Engineer: A threonine at the end of a helix sits within this site on our target, a ribosomal protein eL8/eL30/eS12/Gadd45 domain-containing protein. The binder is a nanobody, and each chain is numbered sequentially.

Target: MTEDLRNALEEKKVILGSKRTLKYLKLGNVKKVIISSNAPESVKKDVEHYTKLTGIELETFDGTSKQLGIFCGKPFSISALAVVSK

Starting nanobody: QVQLQESGGGLVQAGSSLRLACAATGSISRFYSLGWYRQAPGKQRGMVAIINRDRETDYADSVKGRFTISRDNAKNTVYLQMNSLKPEDTATYYCHAIERRRTSSSGYADGYWGQGTQVTVSS

Predicted structure:
């Protein structure tokens, strides 16, 4: 998981943020969604619903939104992100 | 290699109906979900309808009540029944399928796209 996300970040194939993740899920080019352990319940429900419907993989990051932000090299918290195709 | 082929598009007047079909090489039962997406010139591609293996569905708000997605494993085809067509439904319609990946180191779902079929709705 960590190596796959690091590679996707280096290739610039990651959409950061819960609103953008949900938007891109409906565009049809998302391969995987990662949410933080403390993502807001509304974000969890929407992402879980859509990934269950489509079969897109959903993974929970072993850490908080702040820790996920640090992992992604950002000064802000990240509750959800999407790994996209190509 | 998976190939998806759409058919059933065309030029119709507003208020008309069309039925799109998507055929796959092999059996569509292998796919967890299949769906229809559309893209008008100058716009982003957007979801129209999705159906999964359990026949759970979702639709874009703009097509609810007018469009119906169905999955016929015996005919190896996914359909989009499009009623009460409007000019704003004009777009290239794409079939999309997701095969749930086996547990693997990558963890990613495979997605497959068709080539598209044009639907044009005149007023």
């Amino acid at each position: 998981m960590t190596e796959d996300l690091r590679n996707a970040l280096e290739e610039k194939k990651v959409i950061l943020g819960s609103k953008r993740t949900l938007k891109y899920l409906k565009l049809g080019n998302v391969k995987k969604v990662i949410i933080s352990s403390n993502a807001p319940e509304s974000v969890k429900k929407d992402v879980e619903h859509y990934t269950k419907l489509t079969g897109i993989e959903l993974e929970t990051f072993d850490g908080t939104s702040k820790q996920l932000g640090i992992f992604c090299g950002k000064p802000f918290s990240i509750s959800a992100l999407a790994v996209v195709s190509k | 290699q998976v190939q998806l082929q759409e058919s059933g598009g065309g030029l119709v007047q507003a208020g008309s109906s069309l039925r799109l079909a998507c055929a796959a090489t092999g059996s569509i039962s292998r796919f967890y979900s299949l769906g229809w997406y559309r893209q008008a010139p100058g716009k982003q591609r957007g979801m129209v309808a999705i159906i999964n293996r359990d026949r759970e569905t979702d639709y874009a708000d703009s097509v609810k009540g007018r469009f119906t997605i169905s999955r016929d494993n015996a005919k190896n085809t996914v359909y989009l029944q499009m009623n009460s067509l409007k000019p704003e439904d004009t777009a290239t319609y794409y079939c999309h399928a997701i095969e749930r990946r086996r547990t693997s180191s990558s963890g990613y779902a495979d997605g497959y796209w068709g080539q598209g079929t044009q639907v044009t709705v005149s007023s």

Analyst: That threonine is target T54, met by binder Y32, S33 and I98. CDR2 rests against target L53, the framework covers target K26 to G28, and CDR3 reaches the neighbouring strands. All structures, and every gain, loss or tie, are computed rather than measured. Each round is compared with the reference, the best design so far.

Engineer: What does S33->H + N52->F + S106->F do, across the three CDRs?

Analyst: Predicted affinity falls sharply, and the complex cannot be placed reliably. Binder S33 and N52 had hydrogen-bonded to the backbone of target T54 and L53, while S106 only grazed the target. Rings may fit these polar contacts poorly, but no single change can be blamed.

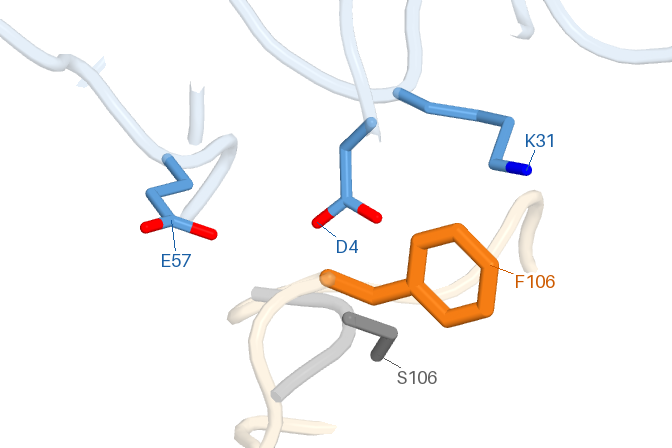
S106->F overlaid on the earlier pose, with the old side chain gray, the new one orange, and target D4, K31 and E57 blue. Only one of the repeated predictions is pictured each time, with dashes for its possible hydrogen bonds; some don't hold up in repeat predictions, and the text doesn't count them.

Engineer: And A109->D in CDR3?

Analyst: It ranks worse, with no dependable binding geometry. The alanine lay lightly against target K31, G55 and I56, so a charged group may be awkward there despite the nearby lysine.

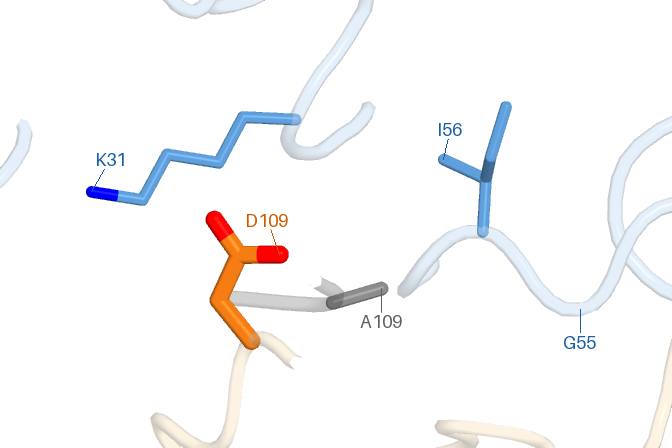
A109->D with target K31, G55 and I56.

Engineer: What about its neighbour, Y108->K?

Analyst: Predicted affinity is about level. The tyrosine lay against target K31, K32 and V83, whereas lysine only brushes K31. The ring seems dispensable at this stage, and the reference stays.

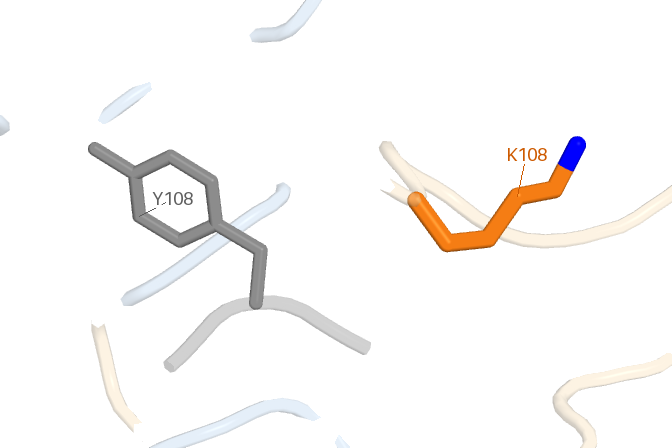
Y108->K with the old binder overlaid on the new pose and no target residue near enough to draw.

Engineer: How does S33->T fare in CDR1?

Analyst: It comes out far behind in the prediction, without a trustworthy pose. Threonine retains the hydroxyl that serine offers the target T54 backbone, so I suspect its extra methyl is hard to accommodate.

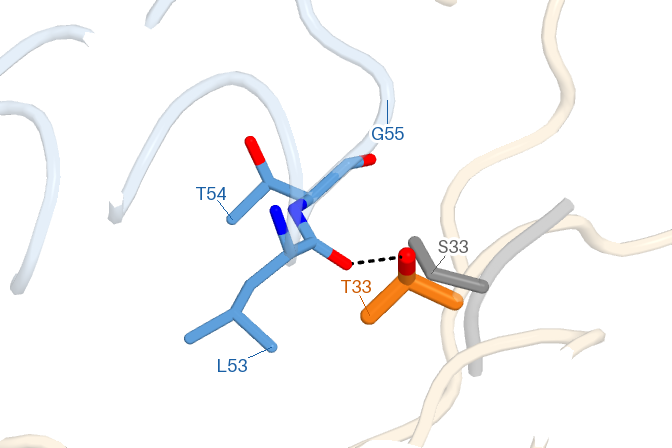
S33->T with target L53, T54 and G55.

Engineer: What happens with G107->S in CDR3?

Analyst: Predicted affinity rises, making this the new reference. Glycine only skimmed target K32 and E57, while serine settles against E57. A small side chain plausibly adds contact and steadies the loop.

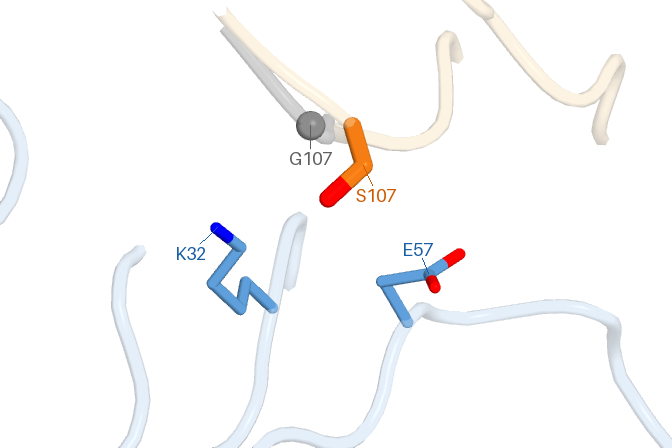
G107->S with target K32 and E57.

Engineer: And S106->P beside it?

Analyst: That is expected to reduce affinity. Proline makes fuller contact with target D4, but binder S107 leaves target E57 and binder R45 loses a hydrogen bond to target N29. Its rigid backbone may shift the loop.

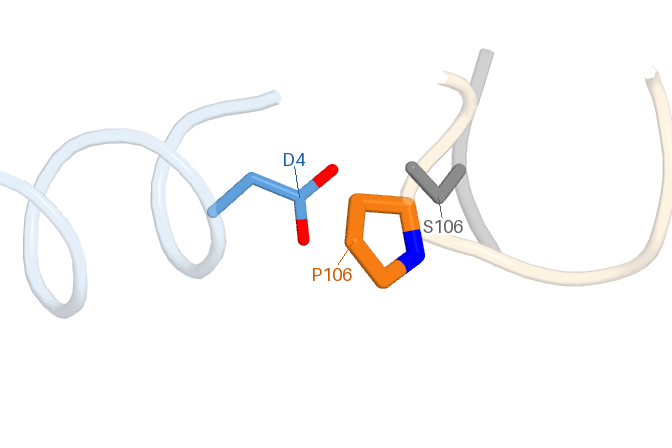
S106->P with target D4.

Engineer: What of H96->K + Y108->F, both in CDR3?

Analyst: The pair ranks far worse, and its placement is uncertain. Binder H96 had rested on target G28 and hydrogen-bonded to its backbone, which a flexible lysine may not reproduce. Phenylalanine also removes a hydroxyl near target K31, K32 and V83, so the cause is unresolved.

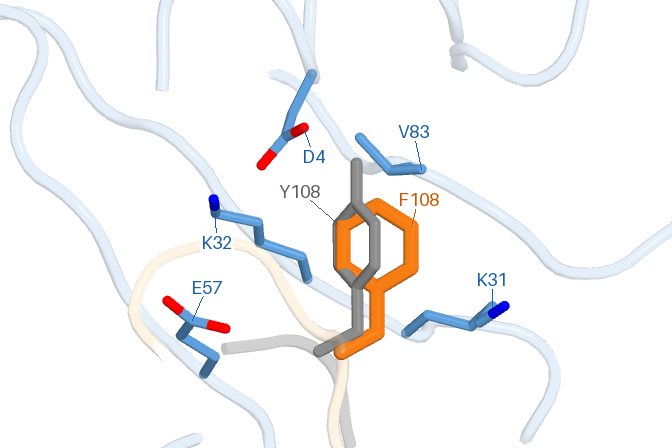
Y108->F with target D4, K31, K32, E57 and V83.

Engineer: How about I98->Y + S107->H + A109->E in the same loop?

Analyst: Predicted affinity falls. Binder E109 makes a salt bridge with target K31 in place of alanine's backbone hydrogen bond, and binder D110 bonds to target S85. However, H107 loses target E57, Y98 trades target T54 for G55, and binder D58 leaves target L53. The new bonds apparently do not repay those losses.

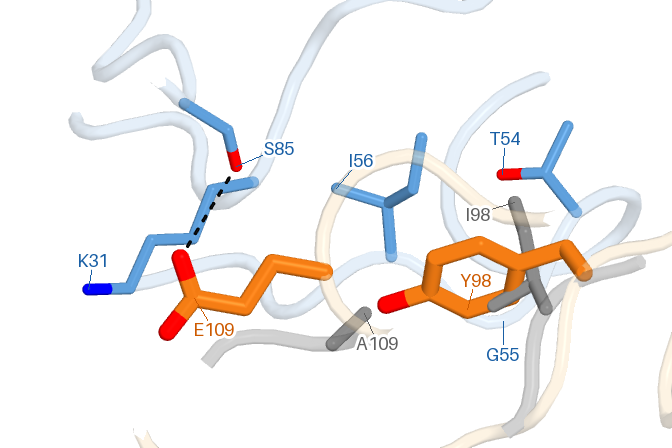
I98->Y and A109->E with target K31, T54, G55, I56 and S85.

Engineer: What comes of R53->K + T57->I + G111->N?

Analyst: It comes out ahead in the prediction, and all three changes carry forward. In CDR2, binder K53 stays clear of the target and I57 just grazes target L53, like their predecessors. In CDR3, N111 hydrogen-bonds to the backbone of target N29 and V30, where glycine had no stable contact. Binder Y108 gains a bond to the target D4 backbone, and W113 meets target N29 as R45 releases it. The asparagine is the likeliest contributor, though it is not isolated.

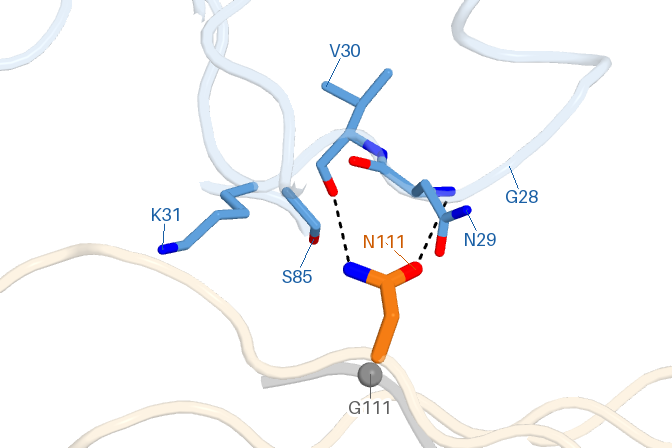
G111->N with target G28, N29, V30, K31 and S85.

Engineer: And S33->T + I50->V?

Analyst: Predicted affinity drops steeply. T33 still bonds to target T54, and V50 in CDR2 still touches target L53, but binder Y32 loses its hydrogen bond to the target K52 backbone. Subtle displacement is possible, although these contacts hardly explain so large a drop.

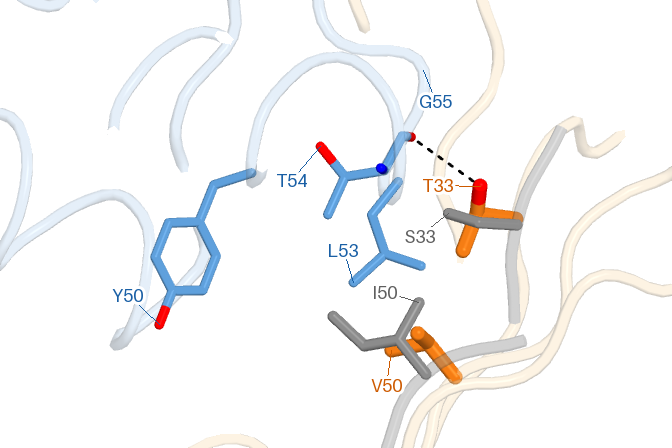
S33->T and I50->V with target Y50, L53, T54 and G55.

Engineer: What does S33->Y give?

Analyst: It ranks much worse, with no reliable arrangement of the chains. Tyrosine holds its hydroxyl much farther out than serine, probably too far for the same bond to target T54.

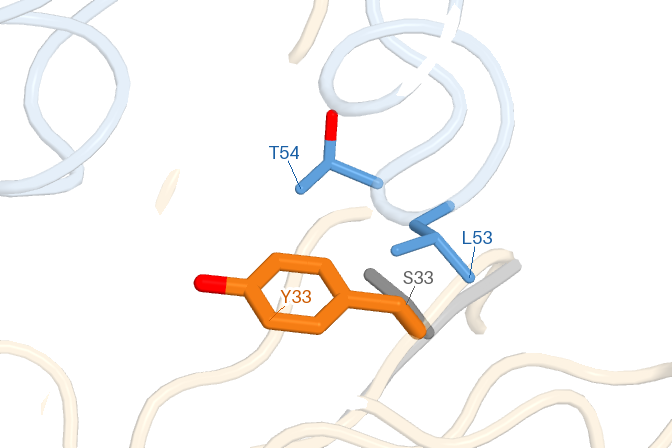
S33->Y with target L53 and T54.

Engineer: What about Y108->F + A109->Y?

Analyst: These are expected to reduce affinity greatly, and the pose is uncertain. Binder Y108 had bonded to the target D4 backbone, while A109 paired backbone to backbone with target K31. A lost hydroxyl, a crowding ring at 109, or both could be responsible.

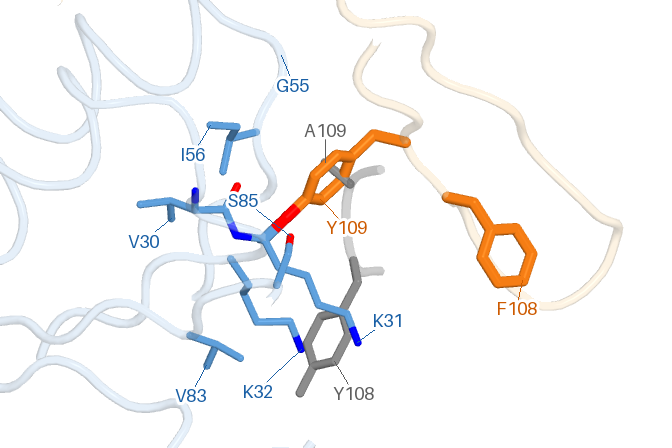
Y108->F and A109->Y with target V30, K31, K32, G55, I56, V83 and S85.

Engineer: And S33->R?

Analyst: It falls far behind in the prediction, again without a credible pose. Arginine can donate hydrogen bonds, but serine's close approach to target T54 seems to leave little room for anything larger.

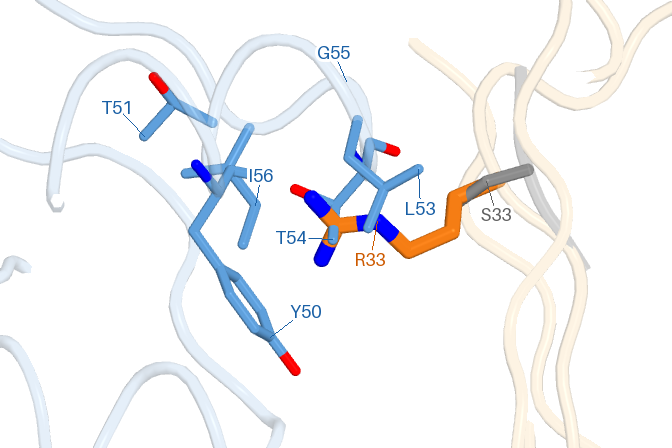
S33->R overlaid on the earlier pose, with target Y50, T51, L53, T54, G55 and I56.

Engineer: How does S105->R + Y108->L fare in CDR3?

Analyst: The pair is expected to enhance affinity and becomes the reference. Leucine gives up tyrosine's hydrogen bond but nestles among target D4, K31, K32 and V83. Binder R105 only skirts target E3 and D4, much as serine skirted D4. Binder R102 gains a salt bridge to target E57, and S106 and S107 bond to target D4. Better nonpolar fit and added positive charge near acidic residues could both help.

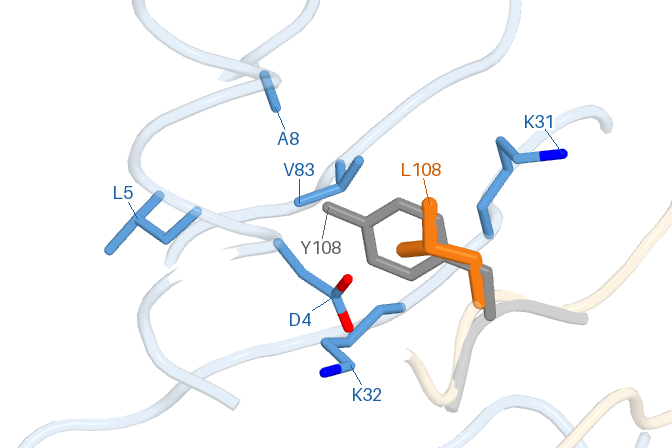
Y108->L with target D4, L5, A8, K31, K32 and V83.

Engineer: What happens with S107->G now?

Analyst: Predicted affinity falls a long way. Serine had hydrogen-bonded to target D4 and K32, whereas glycine bonds through its backbone to target E57. Binder R100 and R102 lose their salt bridges to E57, and S106 loses its bond to D4. This suggests the serine organizes the surrounding loop.

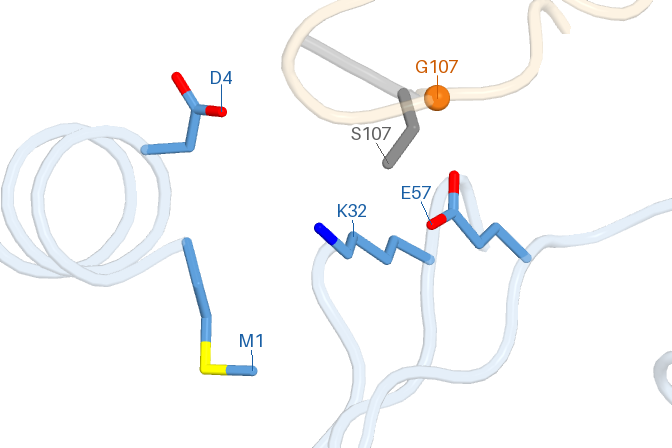
S107->G with target M1, D4, K32 and E57.

Engineer: And Y32->H + L108->Y + N111->H?

Analyst: That ranks far worse. Binder H32 preserves tyrosine's contacts, and H111 shifts from target N29 to G28 while keeping V30. Y108 lacks leucine's contacts with target D4 and V83, binder S106 and S107 lose their bonds to D4, and binder I50 leaves target Y50. CDR3 may be seated less well, but the changes cannot be separated.

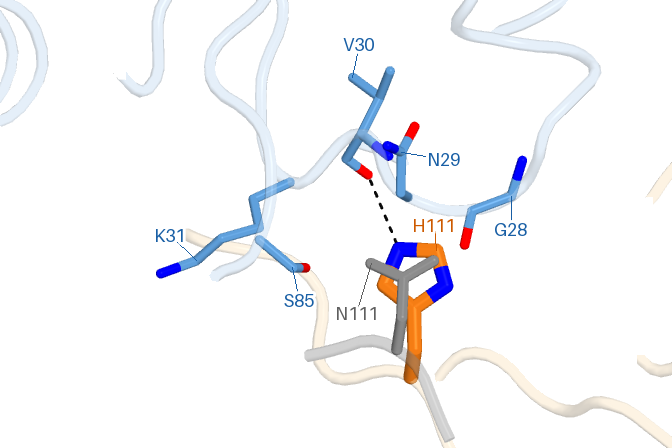
N111->H with target G28, N29, V30, K31 and S85.

Engineer: What does A109->E do alone?

Analyst: It is expected to reduce affinity substantially, and no convincing pose emerges. Alanine sat against target K31, held by its own backbone hydrogen bonds. Every larger residue tried here appears in a variant that ranks worse, suggesting that close approach matters more than charge pairing.

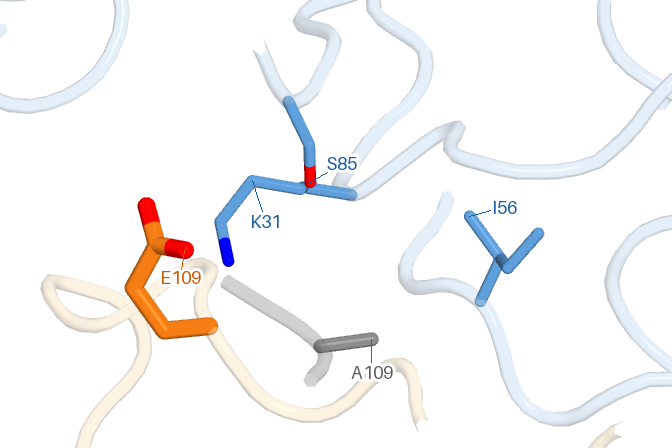
A109->E overlaid on the earlier pose, with target K31, I56 and S85.

Engineer: Which design is best overall?

Analyst: The one carrying R53->K + T57->I + S105->R + G107->S + Y108->L + G111->N. It ranks far better than the start, with a confidently predicted interface.

Final nanobody: QVQLQESGGGLVQAGSSLRLACAATGSISRFYSLGWYRQAPGKQRGMVAIINKDREIDYADSVKGRFTISRDNAKNTVYLQMNSLKPEDTATYYCHAIERRRTSRSSLADNYWGQGTQVTVSS

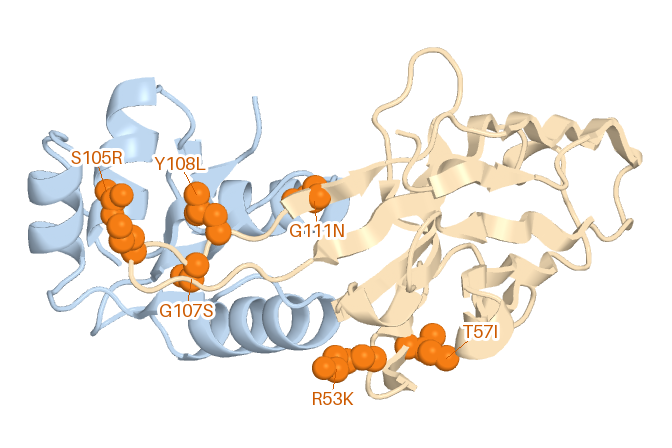
The final complex, with the target pale blue, the binder pale orange, and side chains that differ from the start as orange spheres.

Engineer: So what does this target want from a binder?

Analyst: The predictions favor hydrogen bonds to its exposed backbone: binder Y32, S33 and N52 at target K52 to T54, framework R45 and M47 at target L27 and K26, and binder A109 and N111 at target N29 to K31. Nonpolar contact comes from binder I50 on target L53, I98 on target I56, and L108 near target V83. Binder R100 and R102 pair with target E57, and D110 with target K31.

The clearest predicted preferences are serine at binder 33 and 107 and alanine at 109. Leucine at 108 and asparagine at 111 are supported only in combinations. The predictions argue against larger residues at 33 or 109, proline at 106, and glycine at 107.